Scientist: The site on this target poses an awkward chemical problem. Oily helix residues, mostly Phe, Leu and Ile, lie beside positively charged Lys and Arg, with a short loop at the edge. A binder has to cover grease and answer charge in the same small area. The target is a GST N-terminal domain-containing protein, possibly shown here as one domain of a longer chain.

Target sequence: MKLVRWFLGCIILFFNFVFTPRSKKRASDEQAQLDQQTSQFKLYQFKACPFCVKVRRAIKREGLNIETRDAKDNEQYRQELLEQGGKVKVPCLRIEQNGQVQWLYESNDIIAYLNKVAA

The binder is a nanobody, and its loops CDR1, CDR2 and CDR3 face the site.

Starting nanobody: QVQLVESGGGLVQAGGSLRLSCAASGSIYSAYFWGWYRQAPGKQRDFLAVIDEYGGTKYADSVKGRFTISRDNAKNTAYLQMNSLKVEDTAVYYCAALDLDYLPGLYWGQGTQVTVSS

Backbone model:
């Protein structure tokens, strides 16, 4: 199980490196407004996690700029996931808007939220 | 359980065309990548083409311009249109799919024979 997931992660990392999605293009003022909104977002992730790769590809496709936080090798980020988010699980999108913080788990839910933001 | 089934193989004259299909059976899911590979007798399996979830494609140099990969997500099916076939295209053709939703994994079909006669 762990070995199969590790191989799957390596496969998708290789394909993602070779076959990077083309980003949406927008007028520069629209992109700047979107970047200001997403500058407060953080994606907690592992580089080789297949579900994290799925989210990063969606972010790239939508032309979003979101900081990533590698929770595999950073104990502080894992602690933030547990204590503030409620569980040590990736991918997780930390959404901060108007002083409010939401912790959104599950890759498909994250992608759906980000697609709505980018609309 | 996901199963991939190739179809459309057969005998074709050099210069001819053939269209392969690869259909996923089992539960409805959205394959992340589809790929086509081939293996001639005594040789290693060669990469031919891949298509991502957004329709982006890449091809091996040996088939670029002659082969076209495509997908129909509503049918959970991938296609390989092969034009200007050469005798050296003779091989068993395999499809592959990467699933990240229902049962994550890399899945392979059992292959379909393509034979190109001169």
């Amino acid at each position: 199980m762990k070995l199969v997931r590790w191989f799957l992660g390596c496969i998708i990392l290789f394909f993602n490196f070779v076959f990077t999605p083309r980003s949406k293009k927008r007028a520069s003022d629209e992109q700047a407004q979107l970047d200001q909104q997403t500058s407060q977002f953080k994606l907690y992730q592992f580089k080789a996690c297949p579900f994290c790769v799925k989210v990063r590809r969606a972010i790239k496709r939508e032309g979003l700029n979101i900081e990533t936080r590698d929770a595999k090798d950073n104990e502080q980020y894992r602690q933030e996931l547990l204590e503030q988010g409620g569980k040590v699980k990736v991918p997780c999108l930390r959404i901060e808007q108007n002083g409010q913080v939401q912790w959104l788990y599950e890759s498909n839910d994250i992608i759906a939220y980000l697609n709505k933001v980018a609309a | 359980q996901v199963q991939l089934v190739e179809s459309g193989g057969g005998l074709v004259q050099a210069g001819g065309s053939l269209r392969l299909s690869c259909a996923a059976s089992g539960s409805i899911y959205s394959a992340y990548f589809w790929g086509w590979y081939r293996q001639a007798p005594g040789k290693q399996r060669d990469f031919l083409a891949v298509i991502d979830e957004y329709g982006g494609t890449k091809y091996a140099d040996s088939v670029k311009g002659r082969f076209t990969i495509s997908r129909d997500n509503a049918k959970n099916t991938a296609y390989l249109q092969m034009n200007s076939l050469k005798v050296e295209d003779t091989a068993v053709y395999y499809c592959a799919a990467l699933d990240l939703d229902y049962l994550p994994g890399l899945y392979w079909g059992q292959g379909t024979q393509v034979t190109v006669s001169s």

Colleague: Residues are counted straight along each chain, not by an antibody scheme. The structures and the effects on binding are all a prediction model's output, plausible guesses that no experiment has checked.

Scientist: The first variant has two replacements, Tyr32Phe in CDR1 and Leu100Phe in CDR3. Tyr32 lies against the target's Lys54, and Leu100 against its Ile12 and Pro50. Will the pair let the binder engage the target more strongly?

Colleague: No, less strongly, by prediction, so the start remains the running best. The model doesn't place either new ring with confidence, so there are no new contacts to read. Perhaps the bulkier ring at 100 fits poorly beside Ile12 and Pro50, but the two replacements can't be separated.

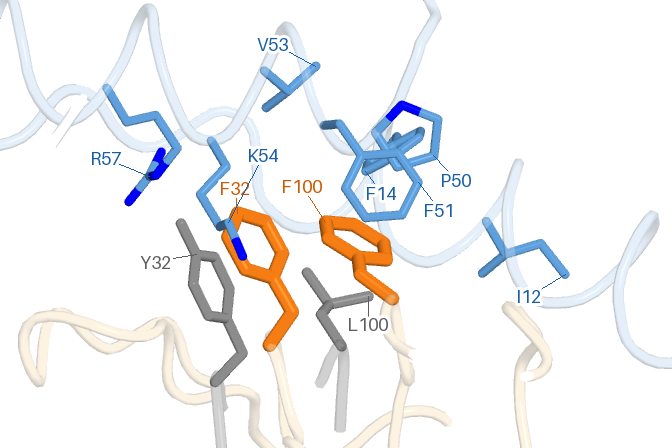
Tyr32Phe and Leu100Phe near target residues Ile12, Pro50, Lys54 and Arg57, with the old side chains in gray, the new ones in orange and the target in blue. Here and below, any dashes link polar atoms that lie close in one sampled model; a bond that most other predictions lack is treated as absent in the text.

Scientist: Glu53 in CDR2 forms a salt bridge with the target's Arg57. Glu53Asp keeps the negative charge on a shorter side chain. I'm tempted to drop it from the panel. Would that mean missing a better binder?

Colleague: No, drop it; predicted binding declines. The position of Asp53 is too uncertain to say whether the salt bridge survives. Since the charge is unchanged, the likeliest culprit is the shorter reach towards Arg57.

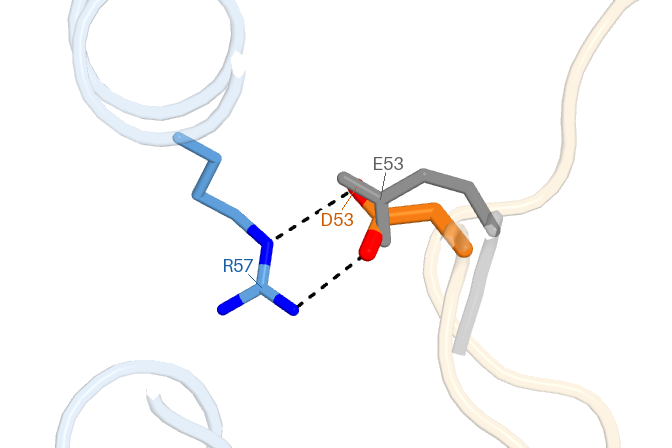
Glu53Asp beside the target's Arg57.

Scientist: Next is Tyr54Leu, also in CDR2. Tyr54 rests on the target's Pro21 and Arg61, and Leu is oily but has no ring. Does the replacement strengthen or weaken the complex with the target?

Colleague: It weakens it, according to the model, and the running best is still the start. No dependable contacts can be assigned to Leu54. The loss of the aromatic ring, which can lie against both a proline and an arginine, is a reasonable suspect.

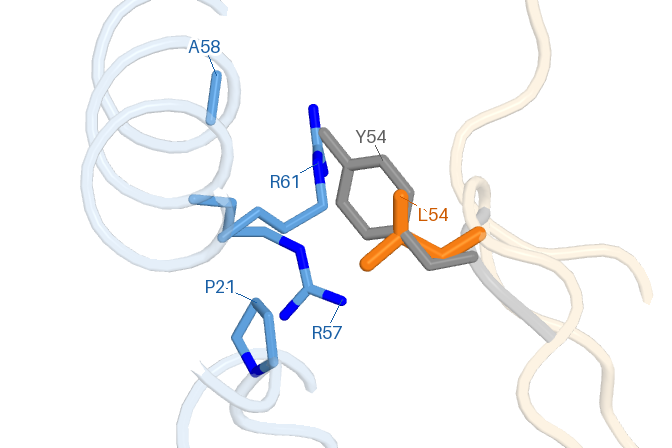
Tyr54Leu near target residues Pro21, Arg57, Ala58 and Arg61.

Scientist: Back to position 53, where Glu pairs with the target's Arg57. How would Glu53Trp, a large neutral ring in place of the acid, change the interaction with the target?

Colleague: It would weaken it, and the predicted loss is large. The model gives no trustworthy placement for Trp53. The replacement removes the negative charge that answers Arg57, and the ring's extra surface apparently doesn't compensate.

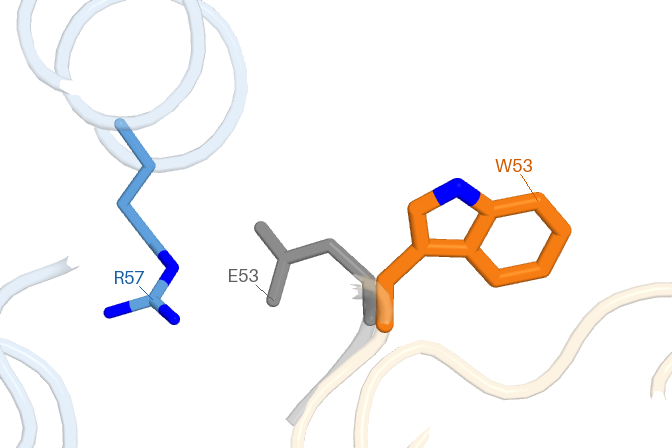
Glu53Trp beside the target's Arg57, with the variant laid onto the earlier design's pose.

Scientist: Tyr32Asp puts an acid where Tyr32 touches the target's Lys54. On paper, that offers a new charge pair. Would it be considered an affinity-maturing change?

Colleague: No, it is predicted to erode affinity, so Tyr32 stays in the running best. Whether Asp32 ever meets Lys54 is unclear, because its modelled position isn't reliable. Opposite charge alone doesn't seem to be enough here, and losing the ring may be part of the cost.

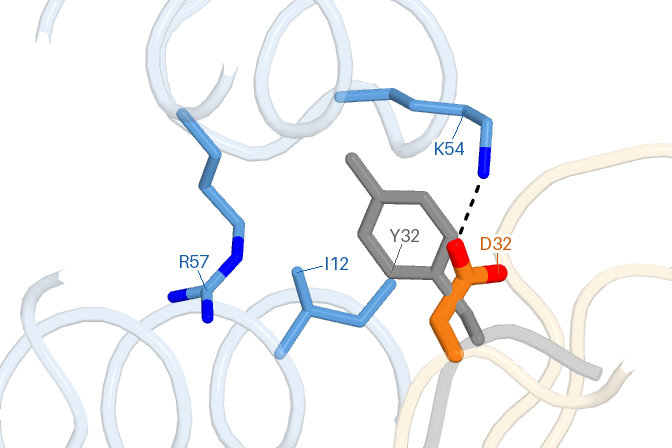
Tyr32Asp near target residues Ile12, Lys54 and Arg57.

Scientist: Phe33 in CDR1 sits against the target's Phe15 and Arg57. Phe33Asn swaps that ring for a small polar side chain. Will it let the binder engage the target more strongly?

Colleague: No, much less strongly, the model predicts. Asn33 can't be placed securely. A small polar group is probably a poor partner for Phe15, where an oily ring had been.

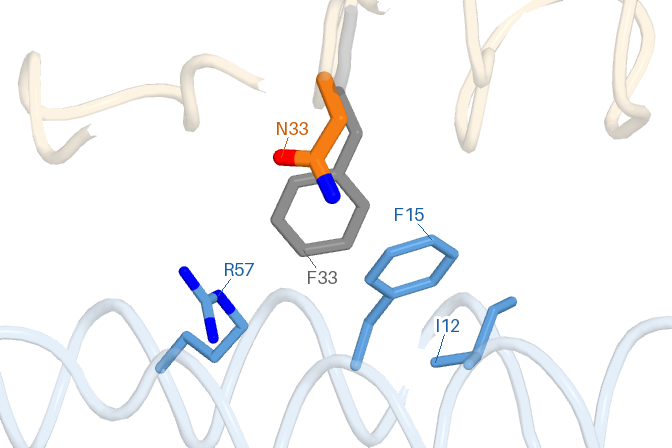
Phe33Asn near target residues Ile12, Phe15 and Arg57.

Scientist: Now a double variant, Phe33Leu with Tyr54Ile. Both positions stay oily but lose their rings. Phe33 touches the target's Phe15 and Arg57, and Tyr54 touches its Pro21 and Arg61. I'm tempted to drop it from the panel. Would that mean missing a better binder?

Colleague: No, drop it; binding is predicted to decline sharply. Neither new side chain has a settled position. The result suggests that oiliness without aromaticity is a weak substitute, though it can't say which position costs more.

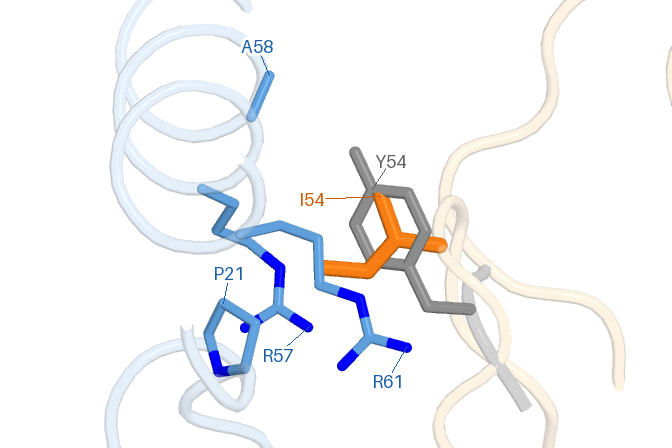
Tyr54Ile near target residues Pro21, Arg57, Ala58 and Arg61.

Scientist: Leu100Glu places a negative charge where Leu100 meets the target's Ile12 and Pro50, with Lys54 close by. Does it strengthen or weaken the complex with the target?

Colleague: It weakens it badly in the predictions, and the start is still the running best. The model can't say where Glu100 points. The likely problem is a charged group set against the oily Ile12 and Pro50, whatever Lys54 might offer.

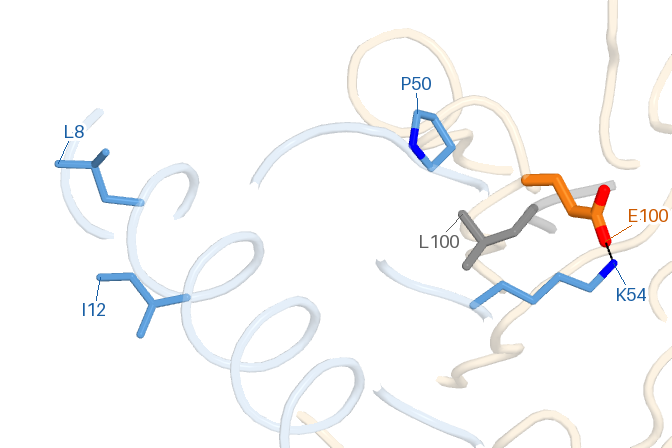
Leu100Glu near target residues Leu8, Ile12, Pro50 and Lys54.

Scientist: Another CDR2 pair is Asp52Gln with Tyr54Gln. Asp52 forms a salt bridge with the target's Arg57, and Tyr54 covers Pro21 and Arg61. How would two neutral amides change the interaction with the target?

Colleague: They would weaken it considerably, by prediction. Neither Gln has a clear modelled position. One replacement removes a charge and the other a ring, and either loss could hurt, but this variant doesn't divide the blame.

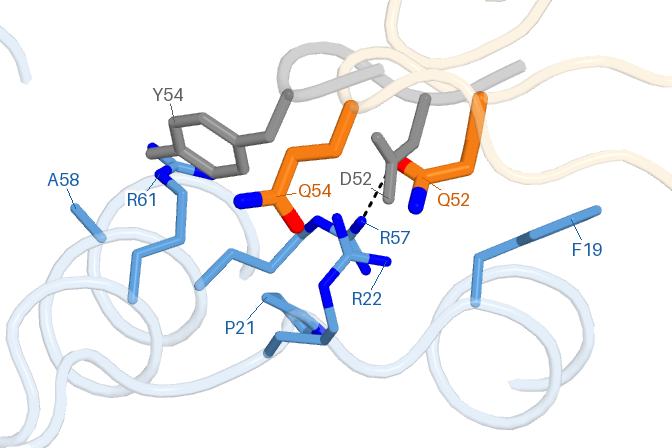
Tyr54Gln and Asp52Gln near target residues Phe19, Pro21, Arg22, Arg57 and Arg61.

Scientist: Glu53Val puts a small, oily side chain at 53, in place of the acid that pairs with the target's Arg57. Would it be considered an affinity-maturing change?

Colleague: No, it erodes predicted affinity, and by a wide margin. Val53 has no well-defined contacts. As with Trp at this position, the acid is gone, and Arg57 probably loses its charged partner.

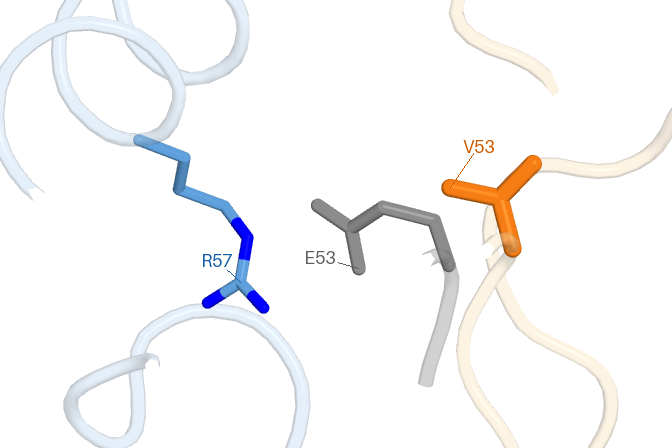
Glu53Val beside the target's Arg57.

Scientist: Gly56 in CDR2 has no steady contact with the target. Gly56Gln adds a long polar side chain there, near the target's loop. Will it let the binder engage the target more strongly?

Colleague: Yes, far more strongly, the model predicts, and Gln56 joins the running best. Its side chain is modelled with a hydrogen bond to the backbone of the target's Arg22. Glycine has no side chain to offer, so this new polar contact probably explains at least part of the gain.

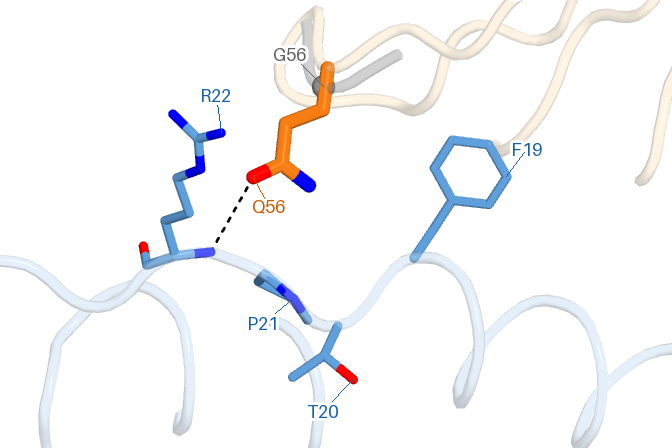
Gly56Gln near target residues Phe19, Thr20, Pro21 and Arg22.

Scientist: On top of Gln56, the next variant combines Tyr32His with Leu106Trp in CDR3. Tyr32 touches the target's Lys54, while Leu106 only grazes Leu8 and Ile11. I'm tempted to drop it from the panel. Would that mean missing a better binder?

Colleague: Yes, keep it; it is predicted to bind better, and both replacements are carried forward. His32 still rests on Lys54, while Trp106 now sits firmly against Ile11 and Phe15. A larger aromatic surface on that greasy patch is a plausible source of the gain, but His32 arrives at the same time and its share is unknown.

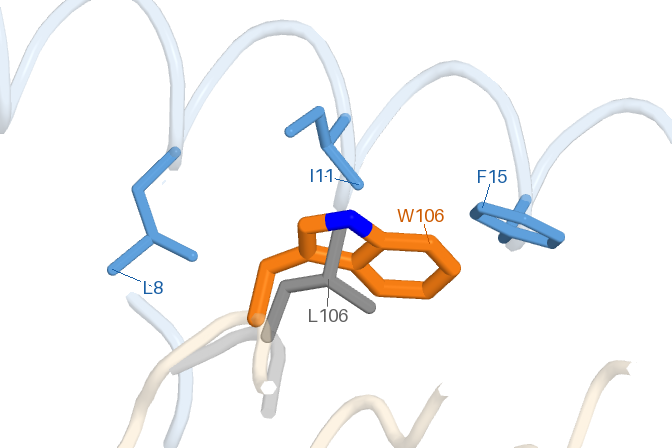
Leu106Trp near target residues Leu8, Ile11 and Phe15.

Scientist: From that running best, take Tyr54Asp with Leu100Met. Tyr54 lies on the target's Pro21 and Arg61, and Leu100 now touches Lys54 as well as Ile12 and Pro50. Does the pair strengthen or weaken the complex with the target?

Colleague: It weakens it in the predictions, so neither is kept. This time the contacts can be read, and some look attractive: Asp54 and the binder's Glu53 both form salt bridges with Arg61, and Met100 keeps its neighbors and adds Val53. But Asp54 no longer touches Pro21, and the binder's Leu98 loses Phe15. Those oily losses may outweigh the added charge pairing, though the pair can't be untangled.

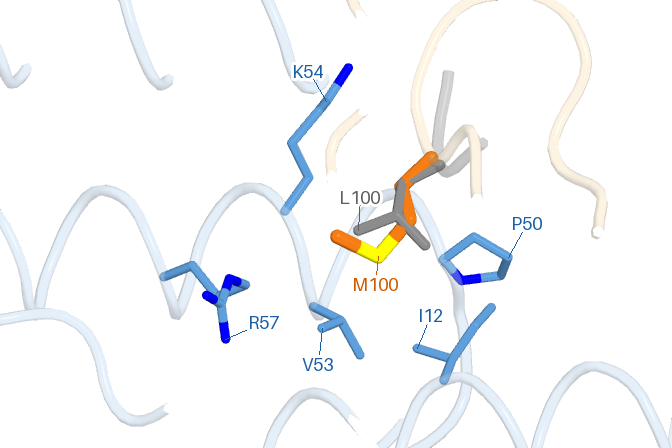
Leu100Met near target residues Ile12, Pro50, Val53, Lys54 and Arg57.

Scientist: Lys58 in CDR2 lies along the target's Val18 and Phe19. How would Lys58Trp, a broad ring in place of a charged chain, change the interaction with the target?

Colleague: It would strengthen it, by prediction, and Trp58 enters the running best. Trp58 rests on Phe19 but gives up Val18. Nearby, the binder's Phe47 gains Phe19 and Gln56 gains Pro21, while Val50 loses Phe15 and Asp52 loses Phe19. Contacts are traded rather than simply added, so they explain the gain only partly; an aromatic ring probably suits Phe19 better than a charged lysine.

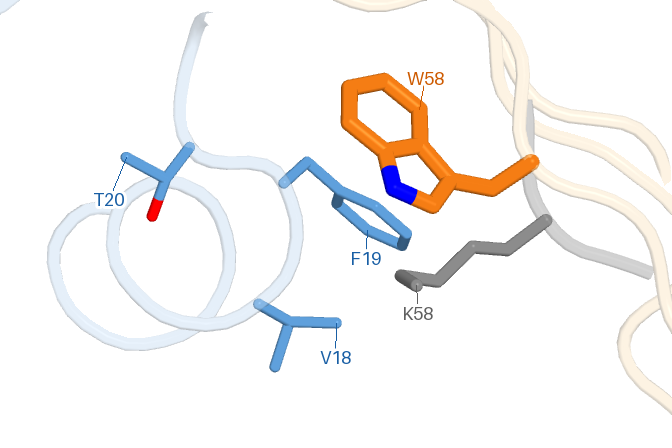
Lys58Trp near target residues Val18, Phe19 and Thr20.

Scientist: In the current running best, Phe33 touches the target's Phe15, Phe19 and Arg57. Phe33Asp would bring an acid close to that arginine. Would it be considered an affinity-maturing change?

Colleague: No, predicted affinity erodes severely. Asp33 has no reliable position, so a salt bridge with Arg57 can't be claimed. A charged group beside two phenylalanines is the probable difficulty, in line with the poor forecast for Asn here.

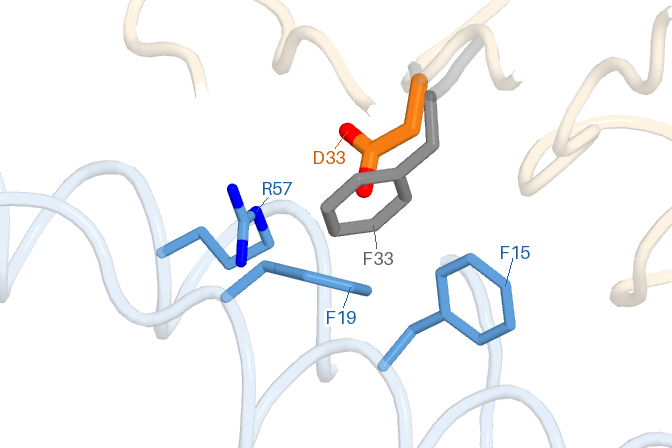
Phe33Asp near target residues Phe15, Phe19 and Arg57, with the variant laid onto the earlier design's pose.

Scientist: Asp52 and Glu53 both form salt bridges with the target's Arg57. One variant replaces the two together, Asp52Leu with Glu53Arg. Will it let the binder engage the target more strongly?

Colleague: No, far less strongly, in the model's estimate. Neither new side chain is placed with any certainty. Both acids disappear and a positive charge arrives near Arg57, so repulsion is a fair inference, with the two effects mixed.

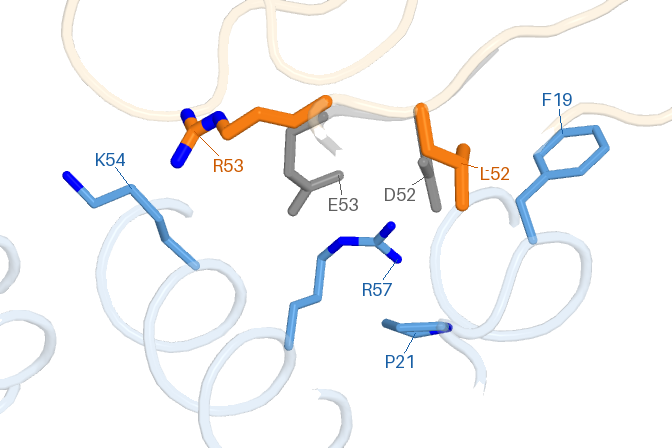
Asp52Leu and Glu53Arg near target residues Phe19, Pro21, Lys54 and Arg57, with the variant laid onto the earlier design's pose.

Scientist: Leu98 in CDR3 is in contact with the target's Ile11, Ile12 and Phe15. Leu98Gly removes that side chain altogether. I'm tempted to drop it from the panel. Would that mean missing a better binder?

Colleague: No, drop it; binding is predicted to fall steeply. Gly98 makes no lasting contact, and the damage spreads: the binder's Leu100 loses Ile12 and Trp106 loses Ile11. Without an oily side chain at 98, the greasy center of the site is probably poorly covered.

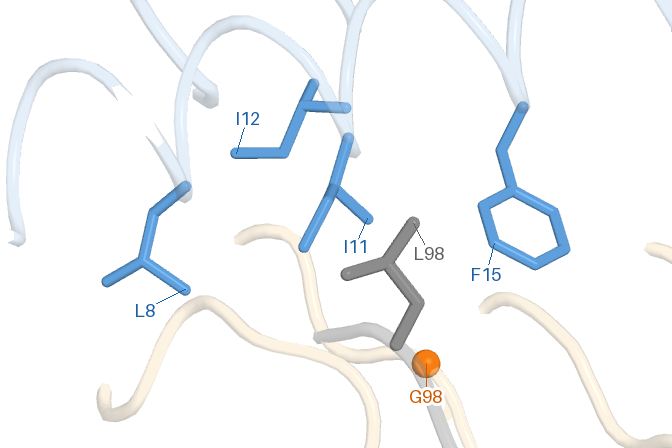
Leu98Gly near target residues Leu8, Ile11, Ile12 and Phe15.

Scientist: Asp52His tests position 52 alone, exchanging the acid that pairs with the target's Arg57 for a ring. Does it strengthen or weaken the complex with the target?

Colleague: It weakens it greatly, the model predicts, and Asp52 stays. His52 can't be located well enough to list contacts. Histidine carries no negative charge for Arg57, which is probably the main loss.

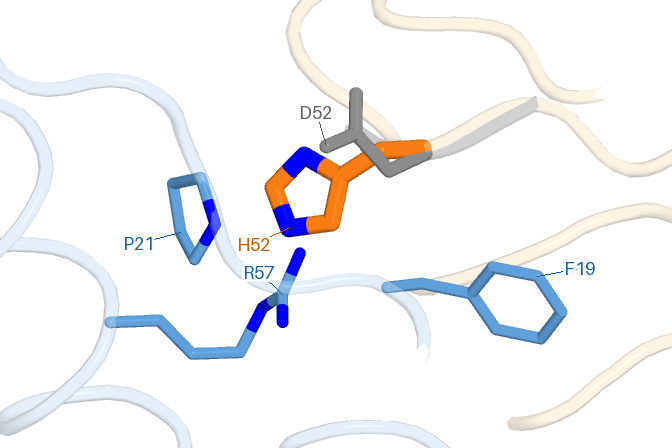
Asp52His near target residues Phe19, Pro21 and Arg57, with the variant laid onto the earlier design's pose.

Scientist: So which design is the overall best?

Colleague: The one carrying Tyr32His, Gly56Gln, Lys58Trp and Leu106Trp. It is predicted to bind far better than the start.

Best design: QVQLVESGGGLVQAGGSLRLSCAASGSIYSAHFWGWYRQAPGKQRDFLAVIDEYGQTWYADSVKGRFTISRDNAKNTAYLQMNSLKVEDTAVYYCAALDLDYLPGWYWGQGTQVTVSS

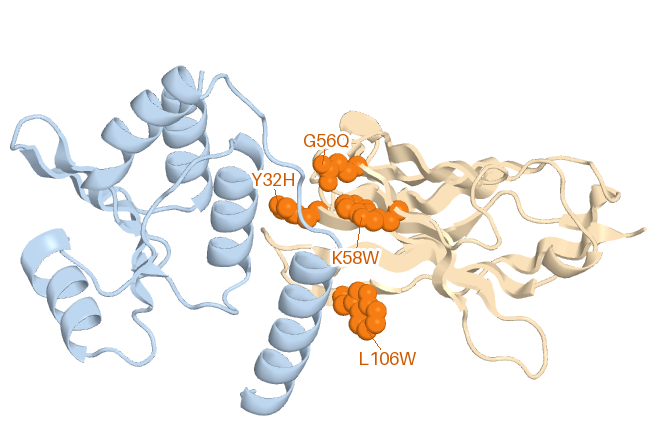
The whole final complex, with the target in pale blue, the binder in pale orange and the side chains that differ from the start as orange spheres.

Scientist: What does this target want from a binder?

Colleague: The predictions favor oily side chains over the target's helices. Leu98 and Trp106 cover Ile11 and Phe15, and Leu100 covers Ile12 and Pro50. Gly at 98 and Glu at 100 both look very costly; Phe and Met at 100 appear only in weaker pairs, so they remain uncertain. Position 33 favors Phe, with Asn and Asp both forecast to do badly.

Arg57 calls for acids at 52 and 53. At 53 even Asp is predicted to be worse than Glu, so length seems to matter as well as charge. At the loop, the forecasts favor Tyr54 on Pro21 and Arg61, Gln56 bonded to Arg22 and Trp58 on Phe19. Leu54 alone looks worse, while Ile, Gln and Asp there were judged only alongside other replacements.

Position 32 is less settled: His is acceptable alongside Trp106, and Asp looks unfavorable. Asp101, which forms a salt bridge with Lys54, and Pro104, which lies on Pro50 and Phe51, also belong to the modelled interface, but no variant tests them. Above all, the predictions advise against putting charge into the greasy center, removing the acids that face Arg57, or assuming that a new salt bridge repays a lost oily contact.